Nanobody mutants against a RelE family toxin

The target was the RelE family toxin component of a toxin-antitoxin system from Mobiluncus mulieris.

Target sequence: MKKVVYSARAEQQLWELQDYIAVKSGFLDVGESFISEIVDFCDSMGELPLLGTLREDLRPGLRIVGFRRRVVIAYVARAKRIEILGVFYGGQDYESRLSTDGN

Starting nanobody, numbered sequentially rather than by an antibody scheme: QVQLQESGGGLVQAGGSLRLSCAASGTIFSVLAMGWYRQAPGKQREWVAGINSRNITDYADFVKGRFTISRDNAKNTVFLQMNSLKPEDTAVYYCNRGTNPRSPGKTPWGKGTQVTVSS

All structures and binding outcomes described here were computed predictions, and none was measured.

1. The first mutant combined I28L in CDR1 with I56Y in CDR2. Ile28 had nestled among the target's Tyr6, Glu11, Leu14 and Val39, while Ile56 grazed target Leu28. It ranked about level with the starting nanobody, which remained the reference. Leucine kept the same partners and tyrosine lay against target Leu28, but hydrogen bonds lost from nanobody Thr27 and Ser30 may have offset any gain.

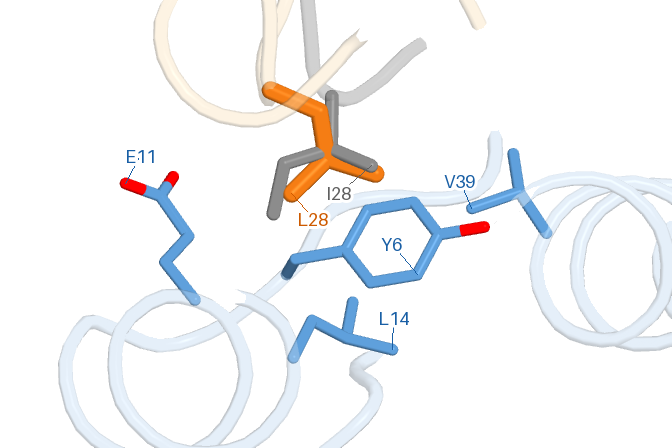
I28L beside target Tyr6, Glu11, Leu14 and Val39, with the old side chain gray, the new one orange and target residues blue. The close-ups each come from a single predicted structure, whose polar contacts are dashed; only those that persist from model to model count as bonds in the text.

2. I28F placed an aromatic ring at the same site, between target Tyr6, Glu11, Leu14 and Val39. The mutant ranked worse and was set aside. No reliable binding geometry emerged; since leucine had been tolerated, the ring was perhaps too bulky.

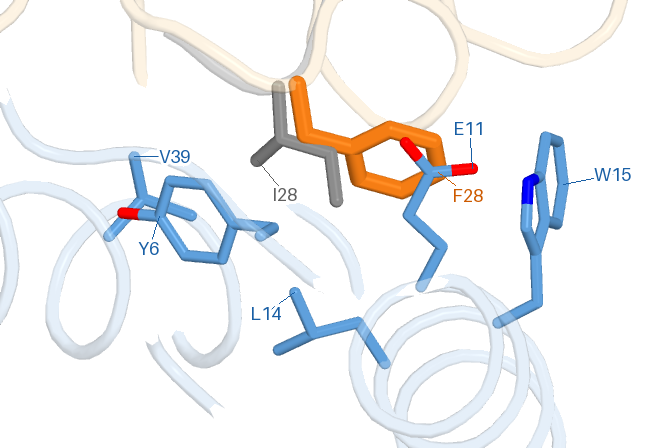
I28F among target Tyr6, Glu11, Leu14 and Val39.

3. S30A and V31F altered neighboring CDR1 residues. Ser30 had hydrogen-bonded to target Glu11, and Val31 had touched target Leu14, Trp15 and Ile35, its backbone bonding to Gln18. The pair was expected to reduce affinity and was dropped. The complex could not be modelled with confidence, so the missing hydroxyl and the added bulk were both possible causes.

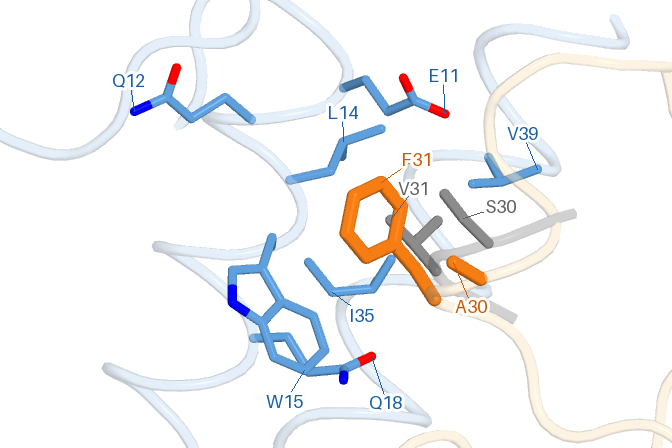
V31F and S30A near target Glu11, Leu14, Trp15 and Ile35.

4. R54K in CDR2 came with R97V in CDR3. Arg54 had rested on target Trp15 and formed a salt bridge with Asp19, while Arg97 paired with target Asp40. This mutant ranked far worse than the reference, and its placement was uncertain. Valine cannot form a salt bridge and lysine lacks arginine's flat guanidinium group, so either mutation could have mattered.

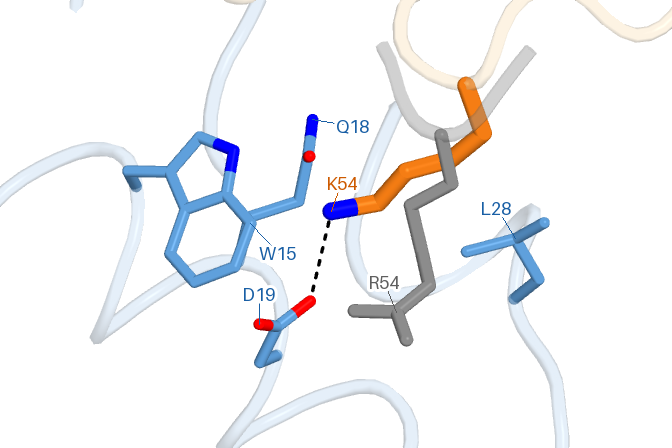
R54K near target Trp15, Gln18 and Asp19.

5. G26P in CDR1 and T99R in CDR3 replaced peripheral residues: Gly26 had only skimmed target Val4 and Asp43, and Thr99 target Glu32. The mutant ranked better and became the reference. Pro26 met target Lys3, Arg99 met target Ser33, and nanobody Ser30 gained a hydrogen bond to target Trp15. A stiffer loop or extra positive charge near an acidic helix may have helped.

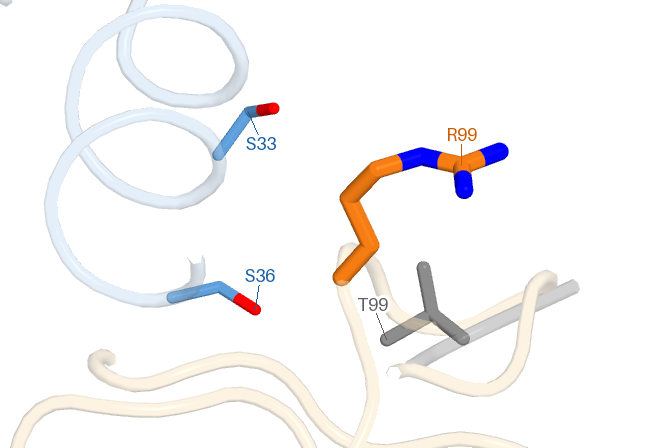
T99R near target Ser33 and Ser36, with the old nanobody overlaid on the new pose.

6. S30P and R99Q replaced the serine bonded to target Glu11 and Trp15 and the arginine lying against target Ser33. Predicted affinity was reduced, and the reference stood. Pro30 and Gln99 made only glancing contacts. Losing hydrogen bonds, positive charge or both plausibly explained the decline.

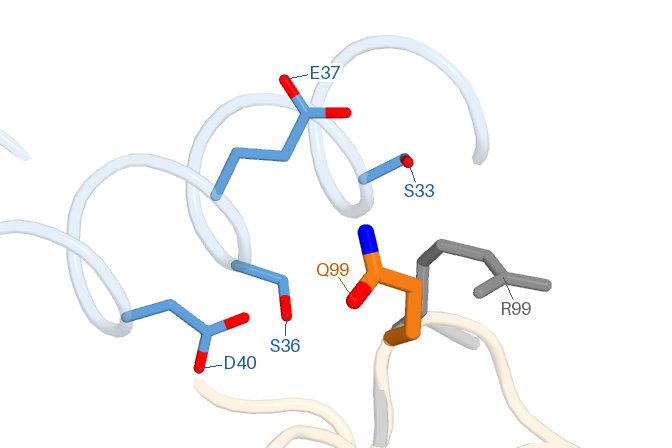
R99Q beside target Ser33, Ser36, Glu37 and Asp40.

7. V31M alone lengthened the side chain that touched target Leu14, Trp15, Gln18 and Ile35. It ranked worse and was not kept. Methionine retained most of these contacts, but neighboring Ser30 lost its bonds to target Glu11 and Trp15, suggesting that the larger residue displaced CDR1.

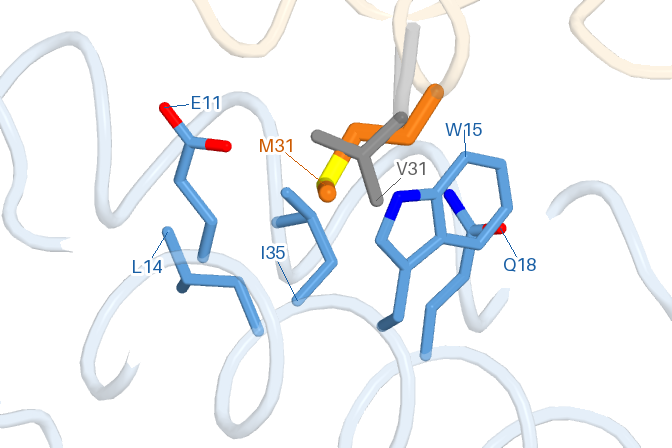
V31M among target Leu14, Trp15, Gln18 and Ile35.

8. L32A in CDR1 accompanied S53I in CDR2. Leu32 had covered target Ile35, Ser36 and Val39; Ser53 had touched target Trp15 and hydrogen-bonded to Gln18 and Glu32. The combination ranked below the reference. Ala32 made no lasting contact, and Ile53 lay against target Trp15 and Gln18 without hydrogen bonds. Either loss could have been responsible.

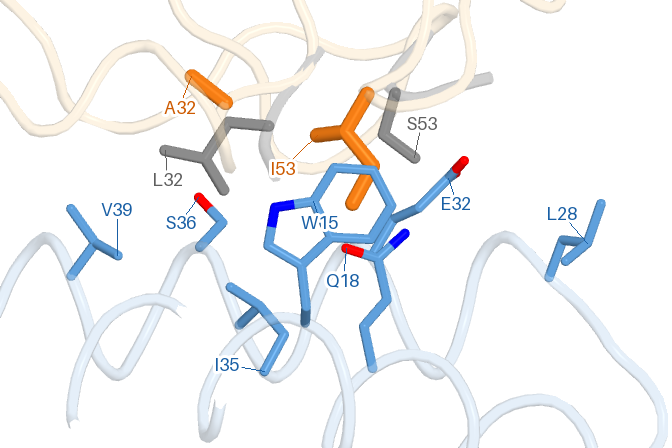
S53I and L32A with target Trp15, Gln18, Glu32, Ile35 and Val39.

9. P26G restored glycine where proline had touched target Lys3, and V31L enlarged the valine facing target Leu14, Trp15, Gln18 and Ile35. The mutant was expected to reduce affinity and was discarded. Gly26 lost its hold, and nanobody Ser30 again lost both hydrogen bonds. The resemblance to V31M suggested crowding at position 31, although the reversion may have contributed.

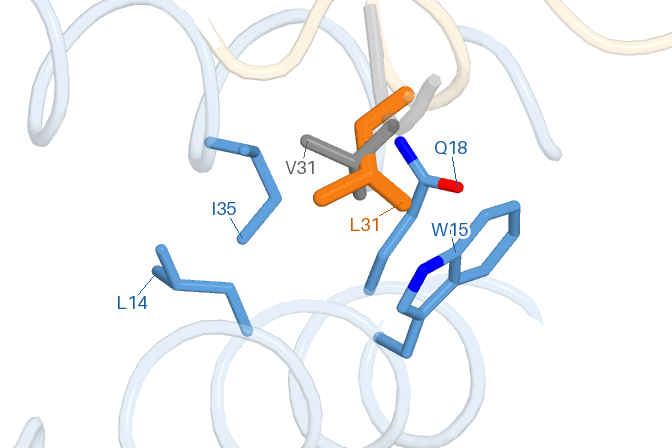
V31L against target Leu14, Trp15, Gln18 and Ile35.

10. S53R alone replaced the CDR2 serine that touched target Trp15 and bonded to Gln18 and Glu32. It was expected to enhance affinity and was carried forward. Arginine lay along target Trp15 and Gln18, hydrogen-bonded to the Trp15 backbone and formed a salt bridge with Asp19. Its long, polar-tipped side chain apparently gained enough to outweigh the serine's bonds and several lost CDR1 contacts.

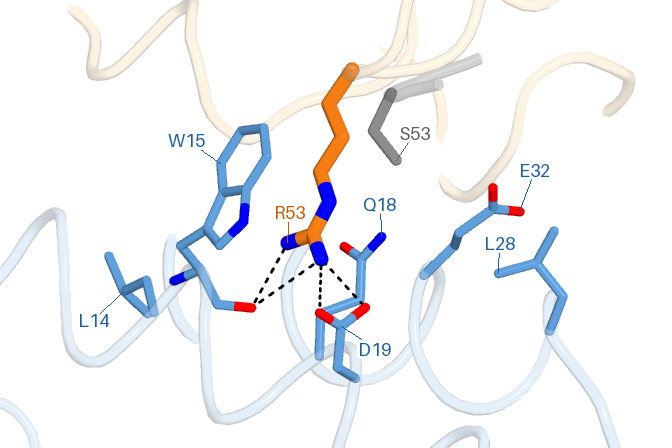
S53R with target Trp15, Gln18, Asp19 and Glu32.

11. R99F and P101V both changed CDR3, where Arg99 had leaned on target Ser33 and Pro101 had brushed target Glu32. The mutant ranked far worse, leaving the reference unchanged. Phe99 still touched target Ser33, adding a bond between backbones, and Val101 remained marginal. The contacts did not explain the drop; lost charge or altered loop shape might have.

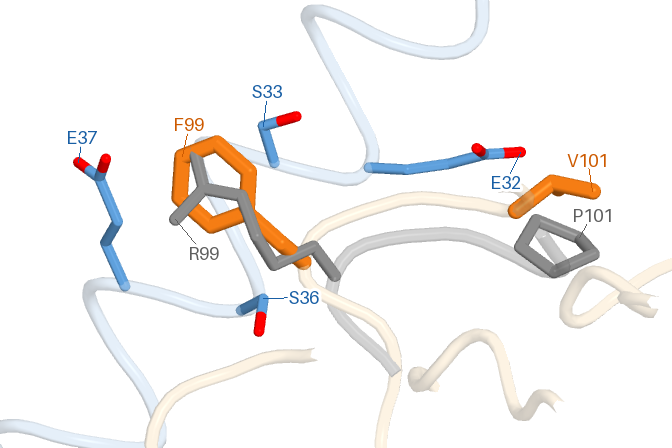
R99F and P101V near target Glu32, Ser33, Ser36 and Glu37.

12. P26W replaced the CDR1 proline beside target Lys3, and G105S a CDR3 glycine with no persistent contact. This mutant ranked better and took over as the reference. Trp26 lay on target Val39 and hydrogen-bonded to Asp43, whereas Ser105 only grazed target Ser36 and Asp40. Nanobody Thr27 gained contacts with target Val5 and Tyr6, while nanobody Ile28 and Leu32 lost some packing. The indole's broad face and NH donor offered a likely explanation, but neither mutation was tested alone.

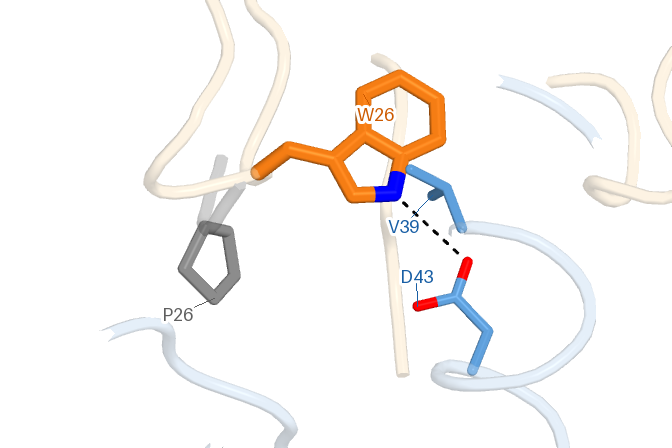
P26W beside target Val39 and Asp43, with the old nanobody overlaid on the new pose.

13. L32N was paired with R54K. Leu32 by now only skirted target Ile35 and Val39, while Arg54 still engaged target Trp15 and Asp19. A large reduction in affinity was predicted, and neither mutation was retained. Lys54 preserved both contacts, but Asn32 had no stable partner, and nanobody Trp26 lost target Val39 and Asp43. A polar residue near this hydrophobic patch may have unsettled CDR1.

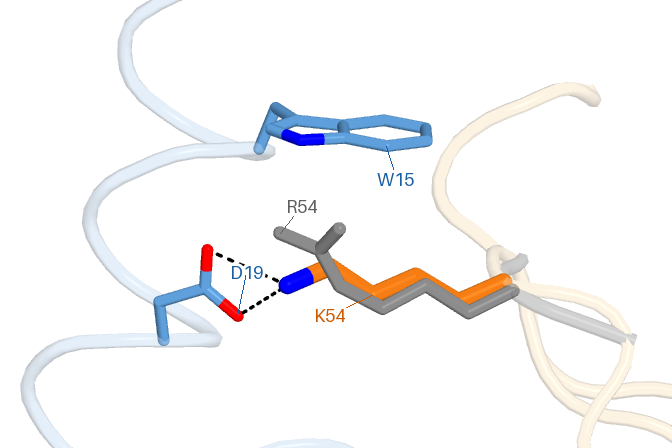
R54K with target Trp15 and Asp19.

14. W26Y exchanged the ring touching target Val39 and Asp43, while R54K again replaced the arginine at target Trp15 and Asp19. The result ranked worse than the reference. Tyr26 scarcely reached target Val39 and made no bond to Asp43; Lys54 kept the salt bridge but left target Trp15. Both conservative substitutions thus shed contacts, and either could have been costly.

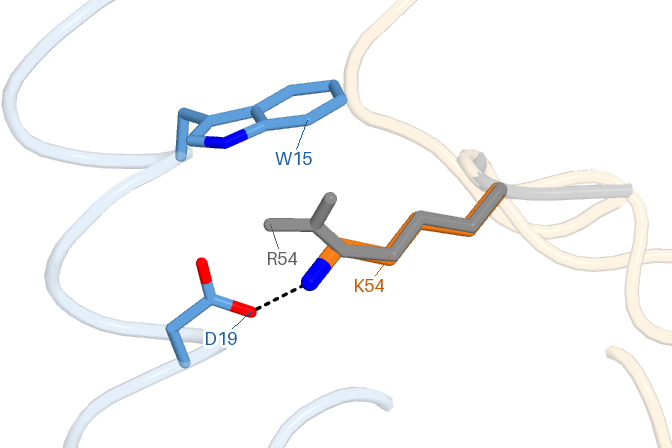
R54K next to target Trp15 and Asp19.

15. V31Y and R97E came together. Val31 had touched target Leu14 and Trp15, with a backbone bond to Gln18; Arg97 had engaged target Ser36 and Val39 and formed a salt bridge with Asp40. The mutant ranked far worse and was rejected. Tyr31 met target Glu11 and Trp15 but lost the backbone bond, and Glu97 brought negative charge close to target Asp40. Repulsion and crowding were both plausible.

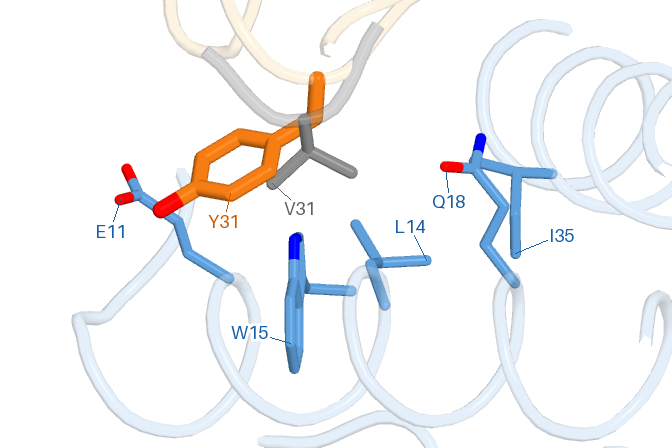
V31Y among target Glu11, Leu14, Trp15 and Gln18.

16. T27L alone replaced the CDR1 threonine that rested on target Val5 and hydrogen-bonded to the Tyr6 backbone. It was expected to reduce affinity greatly, so threonine stayed. Leucine touched target Lys3 and Val5, but the hydrogen bond disappeared and nanobody Trp26 left target Val39. A small polar side chain seemed to suit this strand better than added hydrophobic surface.

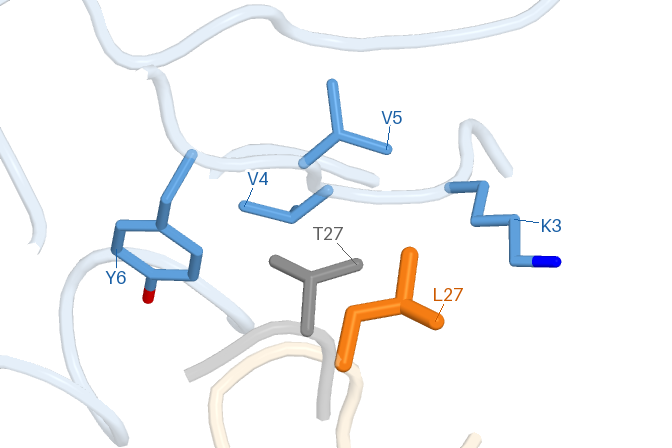
T27L along target Lys3, Val4, Val5 and Tyr6.

17. R53N in CDR2 was combined with K106R in CDR3. Arg53 had engaged target Trp15, Gln18 and Asp19, and Lys106 had touched target Asp40, bonding to it through the backbone. The ranking was essentially unchanged, and the reference was kept. Asn53 retained only target Trp15, while Arg106 reproduced lysine's contacts. The salt bridge at position 53 was therefore perhaps dispensable, unless K106R compensated in a way the contacts did not reveal.

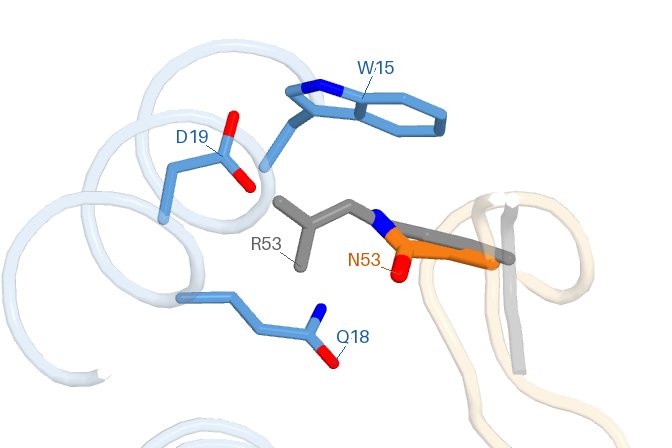
R53N near target Trp15, Gln18 and Asp19.

The best design overall was mutant 12, which differed from the start by G26W, S53R, T99R and G105S. It ranked far better than the starting nanobody, and its interface was predicted with confidence.

Final sequence: QVQLQESGGGLVQAGGSLRLSCAASWTIFSVLAMGWYRQAPGKQREWVAGINRRNITDYADFVKGRFTISRDNAKNTVFLQMNSLKPEDTAVYYCNRGRNPRSPSKTPWGKGTQVTVSS

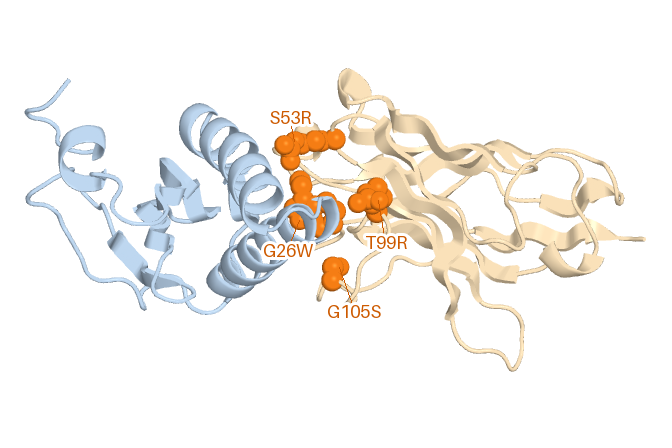
The final complex, with the target pale blue, the nanobody pale orange and side chains that differ from the start as orange spheres.

The predictions favored a closely fitted CDR1. Nanobody Trp26 supplied a large ring for target Val39 and a donor for Asp43, while the small polar Thr27 and Ser30 bonded to the target's Tyr6 backbone and Glu11, respectively. Position 28 suited isoleucine or leucine, and position 31 a compact valine against target Leu14 and Trp15. Leucine was the safer choice at position 32, although its replacements were never isolated.

Elsewhere, the predictions favored positive side chains facing the target's acidic residues. Nanobody Arg53 and Arg54 paired with target Asp19 beside Trp15, Arg97 with target Asp40, Arg99 with target Glu32, and Arg102 with target Asp29. Asparagine at 53 and arginine at 106 were tolerated together. The clearest things to avoid were phenylalanine at 28, extra bulk at 31 and leucine at 27. Every mutant that replaced Ser30, Arg54, Arg97 or Arg99 also ranked worse, though always with a second mutation present.